The target is the bacterial Stage V sporulation protein S.

Target sequence: MELIKVSGNSRTSAVAGAIAGVIREHGEASVQAIGAQAVNQAVKALALAQRYLKRDNLEIYMRAEFVDIEIEDKVRTAIRFLVDSRSVEGLADDEDAIA

Starting minibinder sequence: SLAEEYLRAVIAKFYELIRLAREGREKNKEEIRKVIAELVDLMRKKYEVALPNASEKEKRTAIINLFIEFLGPYELDPEDYYFLFGKFYRKLRQ

This is the structural model for those sequences.
């Protein structure tokens, strides 16, 4: 499973592009964020990625979990979104799909 | 230095990629694929040296994050981001 790391400074559209690219080719992705601002960017990117993926009749879904990671000898708690996908007919015709 | 030459080469390839996409991603589809292949090769070579003990997954994670960081500052329309990352990741997996 590919890991995409999101920061508070990450650009939503670029992160969404990365998520969508991985999902389209691999079917699943892991998205990790530390802190409130990074989590906000991650959620926005996931929502945008769904709009991209409707063009390919793909719907994503995710669950969130806490993960402890070590940074410079300190333990930080991250949120990790485990993203999966399924094929759904007709999504490309949805009005929310990005043309 | 070699590090500076590498950085300049990577930046130059990103500028070329952005220019081609803005000009017309369908029109320049083949040139975009070629530039992406060159970028992936450059990034792989860097991380072969810089992270010799990293797993392939760890190297891919680093390369994906670099692609995000270099493309993020450019104001591409959403379809161009989706197109470029799709081509990039497909090549990276090969």
């Amino acid at each position: 499973m590919e890991l995409i790391k999101v920061s508070g400074n990450s650009r939503t559209s670029a992160v969404a592009g990365a998520i969508a690219g991985v999902i389209r080719e691999h079917g699943e992705a892991s998205v990790q964020a530390i802190g409130a601002q990074a989590v906000n960017q991650a959620v926005k990117a996931l929502a945008l990625a769904q709009r991209y993926l409707k063009r390919d009749n793909l719907e994503i879904y995710m669950r969130a979990e806490f993960v402890d990671i070590e940074i410079e000898d300190k333990v930080r708690t991250a949120i990790r979104f485990l993203v999966d996908s399924r094929s759904v007919e007709g999504l490309a015709d949805d009005e929310d799909a990005i043309a | 230095s070699l590090a500076e030459e590498y950085l300049r080469a990577v930046i130059a390839k990103f500028y070329e990629l952005i220019r081609l996409a803005r000009e017309g991603r369908e029109k320049n589809k083949e040139e975009i694929r070629k530039v992406i292949a060159e970028l992936v090769d450059l990034m792989r070579k860097k991380y072969e040296v810089a992270l010799p003990n990293a797993s392939e997954k760890e190297k891919r994670t680093a390369i994906i994050n670099l692609f995000i960081e270099f493309l993020g500052p450019y104001e591409l329309d959403p379809e161009d981001y989706y197109f470029l990352f799709g081509k990039f990741y497909r090549k990276l997996r090969q």

All structures and changes in binding described here were predicted by computer, and none was measured in an experiment.

The first step made two edits in the binder's fourth helix, proline in place of Tyr81 and phenylalanine in place of Tyr89, and it ranked lower than the starting design. Tyr81 had rested against the target's Ser13 and Ala14, while proline reached only Ser13. Phenylalanine stayed against the target's Gly21, Val22 and Glu25 but, lacking a hydroxyl, lost the hydrogen bond to Glu2. Either loss could have mattered, as could proline's tendency to strain a helix. The starting design remained the current lead.

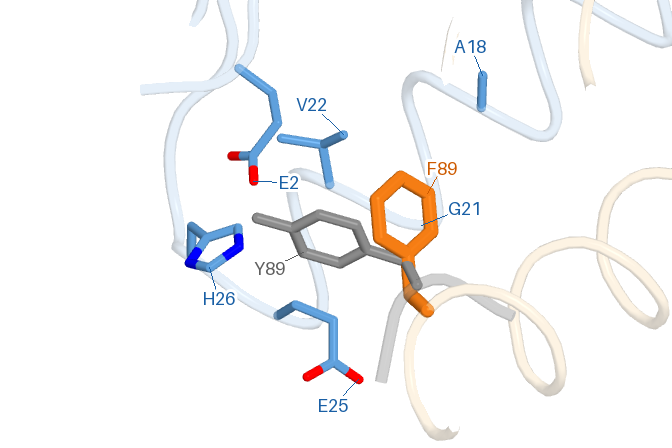
Phenylalanine in place of Tyr89 near the target's Glu2, Gly21, Val22 and Glu25, with the old side chain gray, the new one orange and target residues blue. Each close-up shows one of several predicted models, with close polar atoms joined by dashes; the discussion ignores those that don't recur across predictions.

Next came lysine in place of Arg60, in the binder's third helix, and glutamate in place of Tyr74, in a loop. This pair ranked lower too. Arg60 had formed a salt bridge with the target's Glu2, and lysine, though still positive and still touching Glu2, did not reproduce it. Position 74 only grazed the target's Arg11 before and after, so the missing bridge is the likelier cause, although the edits were not separated.

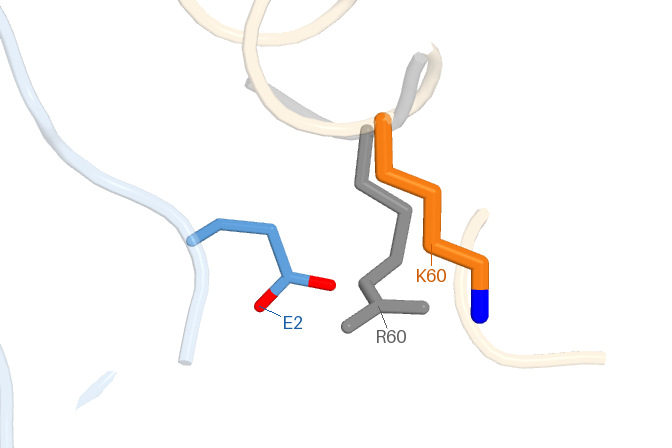
Lysine in place of Arg60, beside the target's Glu2.

With serine in place of Phe85, in the fourth helix, the binder ranked far lower. The phenylalanine ring had lain across Ala14, Gly17 and Ala18 of a target helix. Such small residues leave a shallow nonpolar surface that a ring can cover and a short, polar serine presumably cannot. The variant could not be placed reliably on the target, so its contacts are unknown.

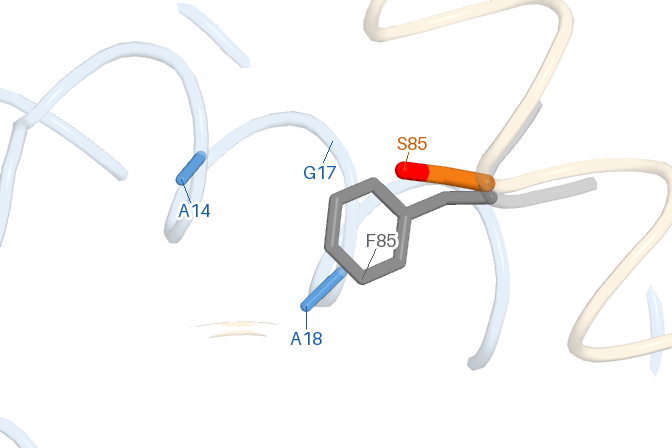
Serine in place of Phe85, with the target's Ala14, Gly17 and Ala18.

Aspartate in place of Glu75, in the loop between the binder's third and fourth helices, ranked higher and became the current lead. Glutamate had only brushed the target's Arg11, whereas aspartate formed a salt bridge with it. The charge was unchanged, which suggests that the shorter side chain held its carboxylate in a better spot. Elsewhere, the binder's Ile68 picked up the target's Val15, and Tyr89 reached the target's His26.

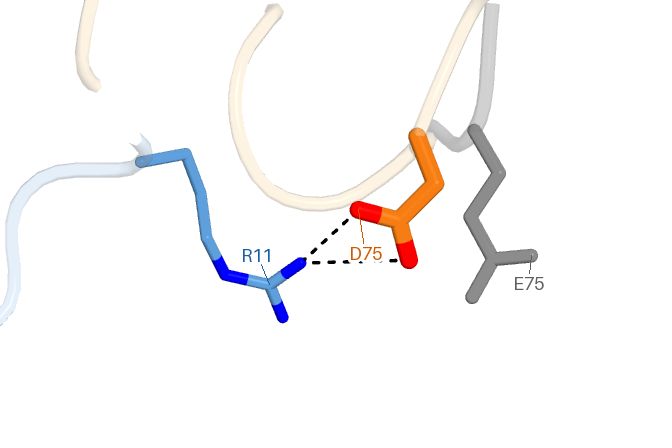
Aspartate in place of Glu75, near the target's Arg11.

The fifth step put valine in place of both Ile64 and Ile68 in the binder's third helix, and the result ranked far below the current lead. Each edit removed a single carbon. Position 64 had skimmed the target's Glu2, Ile4, Ala18 and Val22 and now skimmed only the first two, while position 68 shifted from the target's Val15 and Ala18 to Ala14. The shorter pair probably filled this largely nonpolar surface less well.

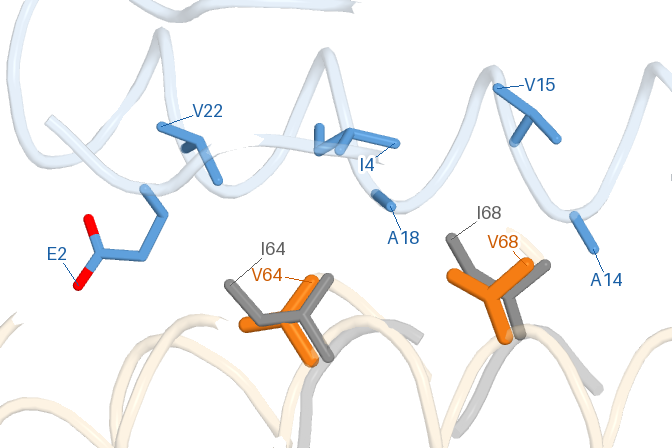
Valine in place of Ile64 and Ile68, among the target's Glu2, Ile4, Ala14, Val15, Ala18 and Val22.

A binder with proline in place of Tyr15, in the first helix, and methionine in place of Lys57, in the third, ranked higher, and both edits joined Asp75 in the current lead. Lys57 had hydrogen-bonded to the backbone of the target's Met1. Methionine, flexible and uncharged, instead lay against both Met1 and Glu2, and the binder's Asn65 gained a hydrogen bond to the backbone of the target's Leu3. Binder position 15 had no lasting contact in either form. A closer fit to the target's N-terminus is a plausible explanation, though an indirect effect of the proline cannot be excluded.

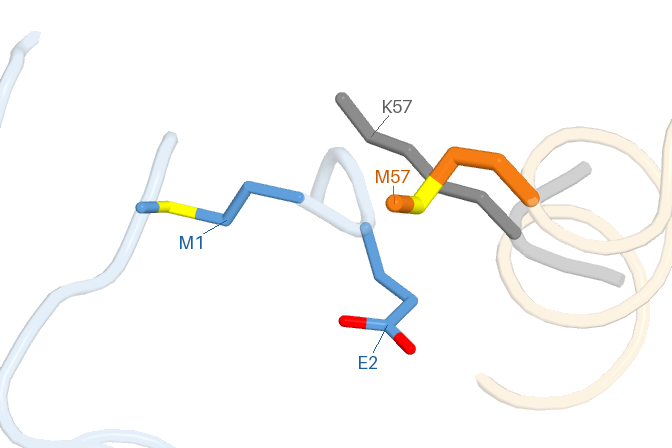
Methionine in place of Lys57, beside the target's Met1 and Glu2.

Aspartate in place of Asn65, in the third helix, together with phenylalanine in place of Tyr82, in the fourth, sent the ranking far lower. Asn65 had hydrogen-bonded to the target backbone at Leu3 and Lys5. Aspartate, which lacks the amide's hydrogen bond donor, was left just brushing Lys5. Phenylalanine kept Tyr82's contacts with the target's Ala20 and Arg24 but lost Tyr52, Arg55 and the hydrogen bond to Asp56. Both edits roughly preserved shape, so the polar groups seem to have mattered at one or both positions.

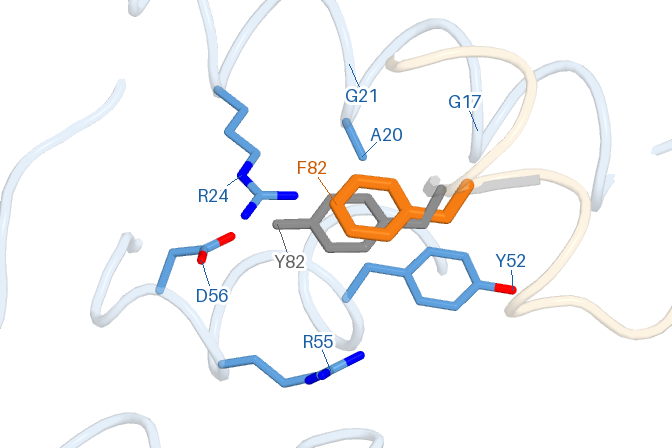
Phenylalanine in place of Tyr82, with the target's Ala20, Arg24, Tyr52, Arg55 and Asp56.

The eighth step, tryptophan in place of the binder's Phe85, ranked far lower. The larger ring still met the target's Gly17 and Ala18 but no longer Ala14, and the binder's Tyr89 lost touch with the target's His26. Taken with the serine result, this suggests a closely fitted site where extra bulk is as unwelcome as too little.

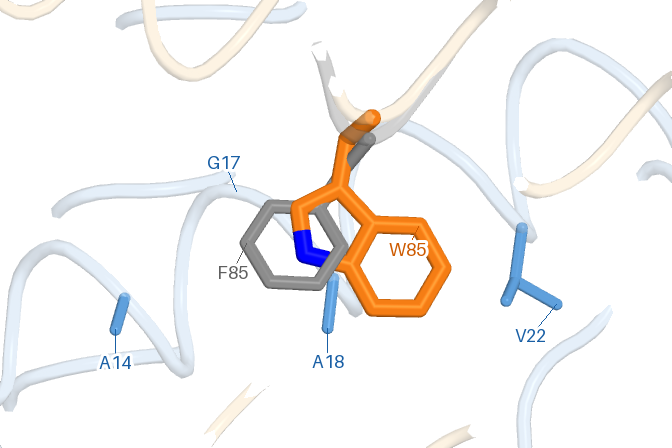
Tryptophan in place of Phe85, near the target's Ala14, Gly17, Ala18 and Val22.

Putting lysine in place of Met57 and histidine in place of Tyr81 gave a lower-ranked binder. Lysine kept only a glancing contact with the target's Met1, where methionine had covered Met1 and Glu2. Histidine retained tyrosine's contacts with the target's Ser13 and Ala14 and added a hydrogen bond to Ser13. Meanwhile the binder's Thr61 lost its hydrogen bond to the target's Leu3 backbone, and Asp75 lost its salt bridge. The new bond apparently did not make up for these losses.

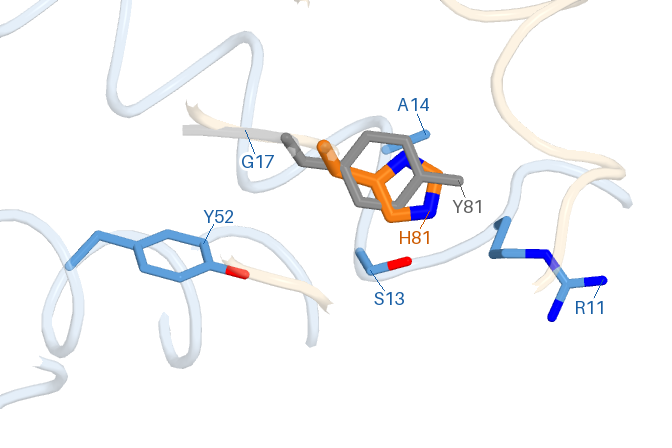
Histidine in place of Tyr81, with the target's Arg11, Ser13 and Ala14.

Lysine in place of Asp75, combined with histidine in place of Phe85, ranked far lower. Reversing the charge in the binder's loop removed the salt bridge to the target's Arg11 and left no stable contact there. Histidine, smaller and more polar than phenylalanine, touched the target's Gly17 and Ala18 but not Ala14. Both edits look chemically ill suited to their surroundings, and their shares of the drop cannot be told apart.

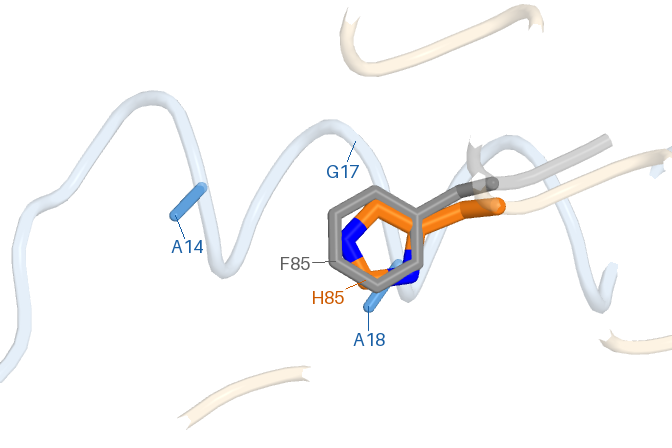
Histidine in place of Phe85, beside the target's Ala14, Gly17 and Ala18.

Asparagine in place of the binder's Asp75 left the ranking about level, and the current lead kept its aspartate. The neutral amide traded the salt bridge with the target's Arg11 for a hydrogen bond to the same residue. Since asparagine matched aspartate, and aspartate had outranked glutamate, a short polar side chain seems to count for more here than a negative charge.

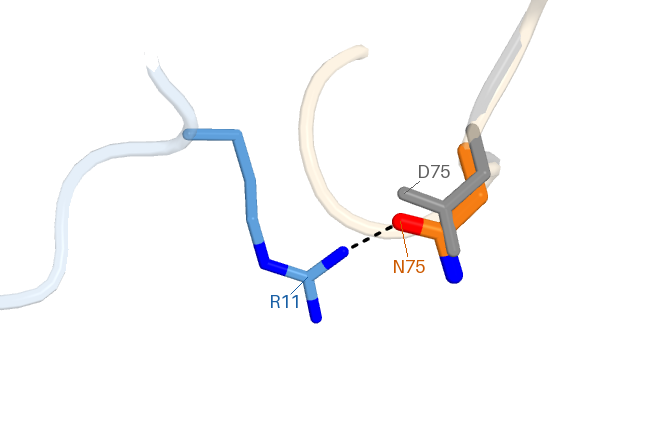
Asparagine in place of Asp75, next to the target's Arg11.

The twelfth step introduced tyrosine in place of Thr61, in the binder's third helix, and glutamate in place of Tyr89. It ranked far lower. Thr61 had nestled against the target's Leu3 and bonded to its backbone, while Tyr89 had bonded to the target's Glu2 and leaned on Val22, Glu25 and His26. No trustworthy arrangement of the new complex emerged. Tyrosine may have crowded the target backbone, and glutamate may have been repelled by Glu2 and Glu25.

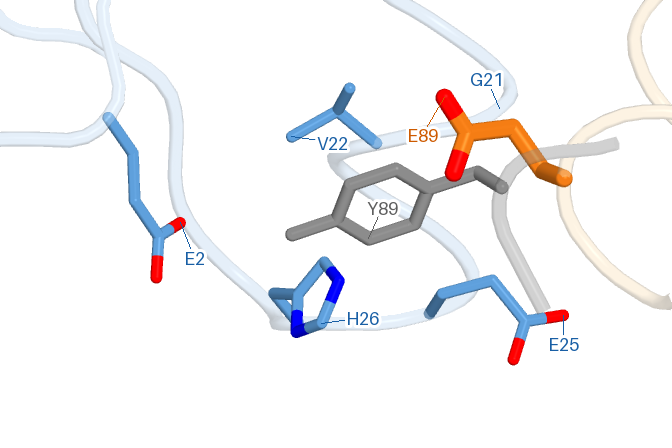
Glutamate in place of Tyr89, with the target's Glu2, Val22, Glu25 and His26.

On its own, methionine in place of Ile68 dropped the binder far below the current lead. Isoleucine had sat against the target's Ala18, and methionine left it for Ile4, Ala14 and Val15. Touching more residues was evidently no benefit. The contacts do not fully explain the size of the fall, but branched isoleucine may fit this spot better than a long, flexible chain.

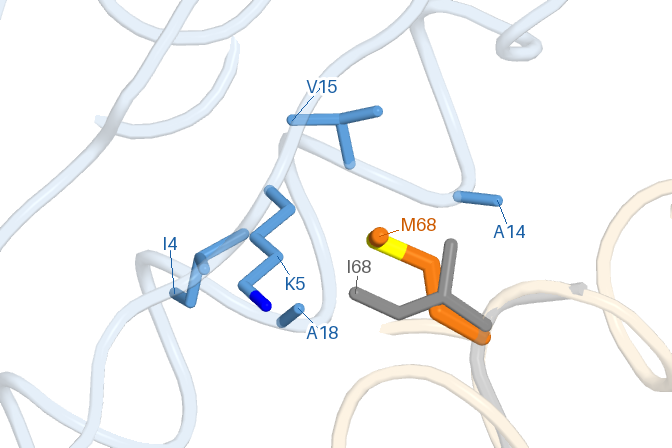
Methionine in place of Ile68, among the target's Ile4, Ala14, Val15 and Ala18.

The ranking was also lower with lysine in place of Glu48, in the binder's second helix, and lysine in place of Met57. Position 48 made no consistent contact with the target either way. Lys57 hydrogen-bonded to the backbone of the target's Met1 but gave up methionine's packing against Met1 and Glu2, and the binder's Thr61 again lost its bond to the target's Leu3. This fits a preference for methionine at 57, although the other edit may have contributed.

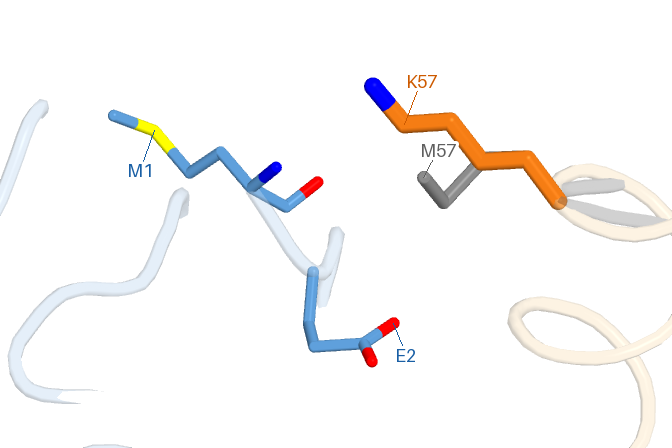
Lysine in place of Met57, near the target's Met1 and Glu2.

Glutamine in place of Pro73, in the binder's third helix, and glycine in place of Pro78, in the fourth, ranked higher, and both were carried into the current lead. Position 73 only grazed the target's Arg11 before and after. Pro78 had pressed against the target's Tyr52, whereas glycine hydrogen-bonded to it through its own backbone.

Other contacts shifted as well. The backbone of the binder's Gly72 bonded to the target's Arg11, and Ile68 added the target's Ile4 and Val15, while Phe85 and Tyr89 lost the target's Ala14 and His26, respectively. Removing rigid prolines from either side of the loop may have let the helices settle differently. The result also suggests that losing Ala14 was not enough to explain the earlier falls at position 85.

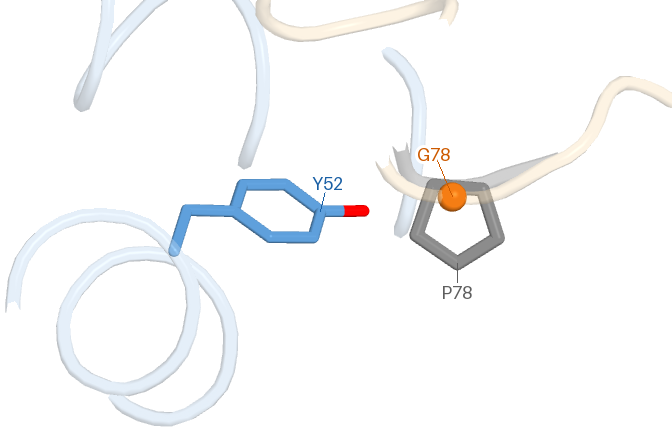
Glycine in place of Pro78, beside the target's Tyr52.

Pairing lysine in place of Met57 with tyrosine in place of Phe85 produced a binder that ranked far lower. Lysine hardly reached the target's Met1 and lost Glu2, and Thr61's bond to the target backbone disappeared once more. Tyrosine kept phenylalanine's contacts with the target's Gly17 and Ala18 but lost Val22. Earlier steps with Lys57 had fallen less far, hinting that a hydroxyl on this nonpolar patch carried a cost of its own.

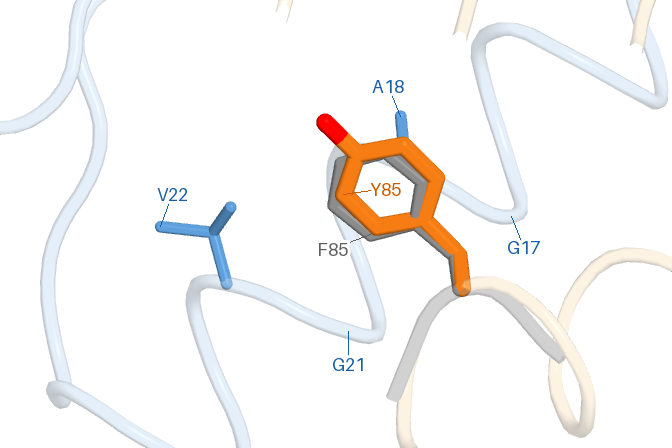
Tyrosine in place of Phe85, with the target's Gly17, Ala18, Gly21 and Val22.

Then came asparagine in place of Ile68 and, in the binder's fourth helix, isoleucine in place of Gly86, a step that ranked lower. Ile68 had fitted against the target's Ile4, Val15 and Ala18, while polar asparagine only skimmed Ala14, Val15 and Ala18. Gly86 had scarcely met the target, and isoleucine there reached its Arg24 and Glu25. That added packing may have softened the loss, since the other steps that altered position 68 fell further, but it was never tried alone.

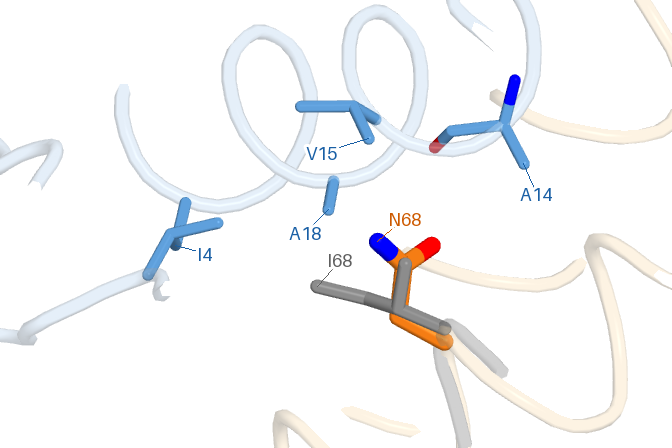
Asparagine in place of Ile68, near the target's Ile4, Ala14, Val15 and Ala18.

The best design overall came from the fifteenth step. It carried proline in place of Tyr15, methionine in place of Lys57, glutamine in place of Pro73, aspartate in place of Glu75 and glycine in place of Pro78. It ranked far higher than the start, and its interface was predicted with confidence.

Its sequence: SLAEEYLRAVIAKFPELIRLAREGREKNKEEIRKVIAELVDLMRKKYEVALPNASEMEKRTAIINLFIEFLGQYDLDGEDYYFLFGKFYRKLRQ

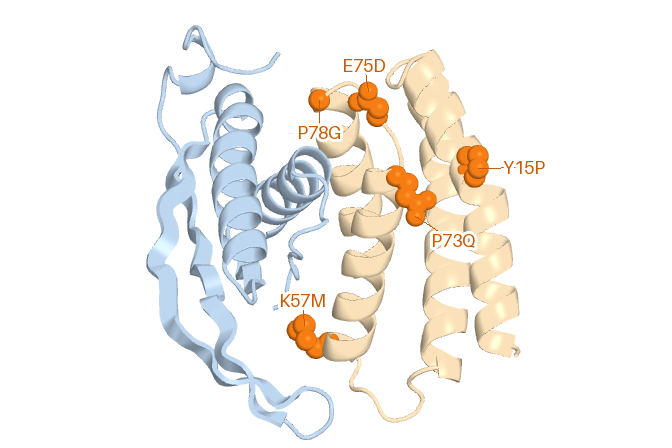
The whole final complex, with the target pale blue, the binder pale orange and side chains that differ from the start as orange spheres.

Against this target, the predictions favored a binder whose third and fourth helices supplied a closely fitted nonpolar center. Phe85 covered the target's Gly17, Ala18 and Val22, and Ile68 met its Ile4, Val15 and Ala18. Every design that replaced either residue ranked lower.

Around that center, the favored designs kept specific polar partners: Arg60 and Tyr89 for the target's Glu2, Thr61 and Asn65 for its backbone around Leu3, and Tyr82 for its Asp56. They also kept Tyr81 over the target's Ser13 and Ala14, had methionine at 57 against its N-terminus, and did better without prolines at 73 and 78. All of that evidence came from paired edits. Single edits supported a short polar residue at 75, aspartate or asparagine, near the target's Arg11, although the salt bridge was not among the best design's contacts.

The predictions argued against resizing Phe85 or Ile68 and, less directly, against making either polar, stripping the hydroxyls from Tyr82 and Tyr89, or placing like charges opposite the target's Arg11 or its Glu2 and Glu25.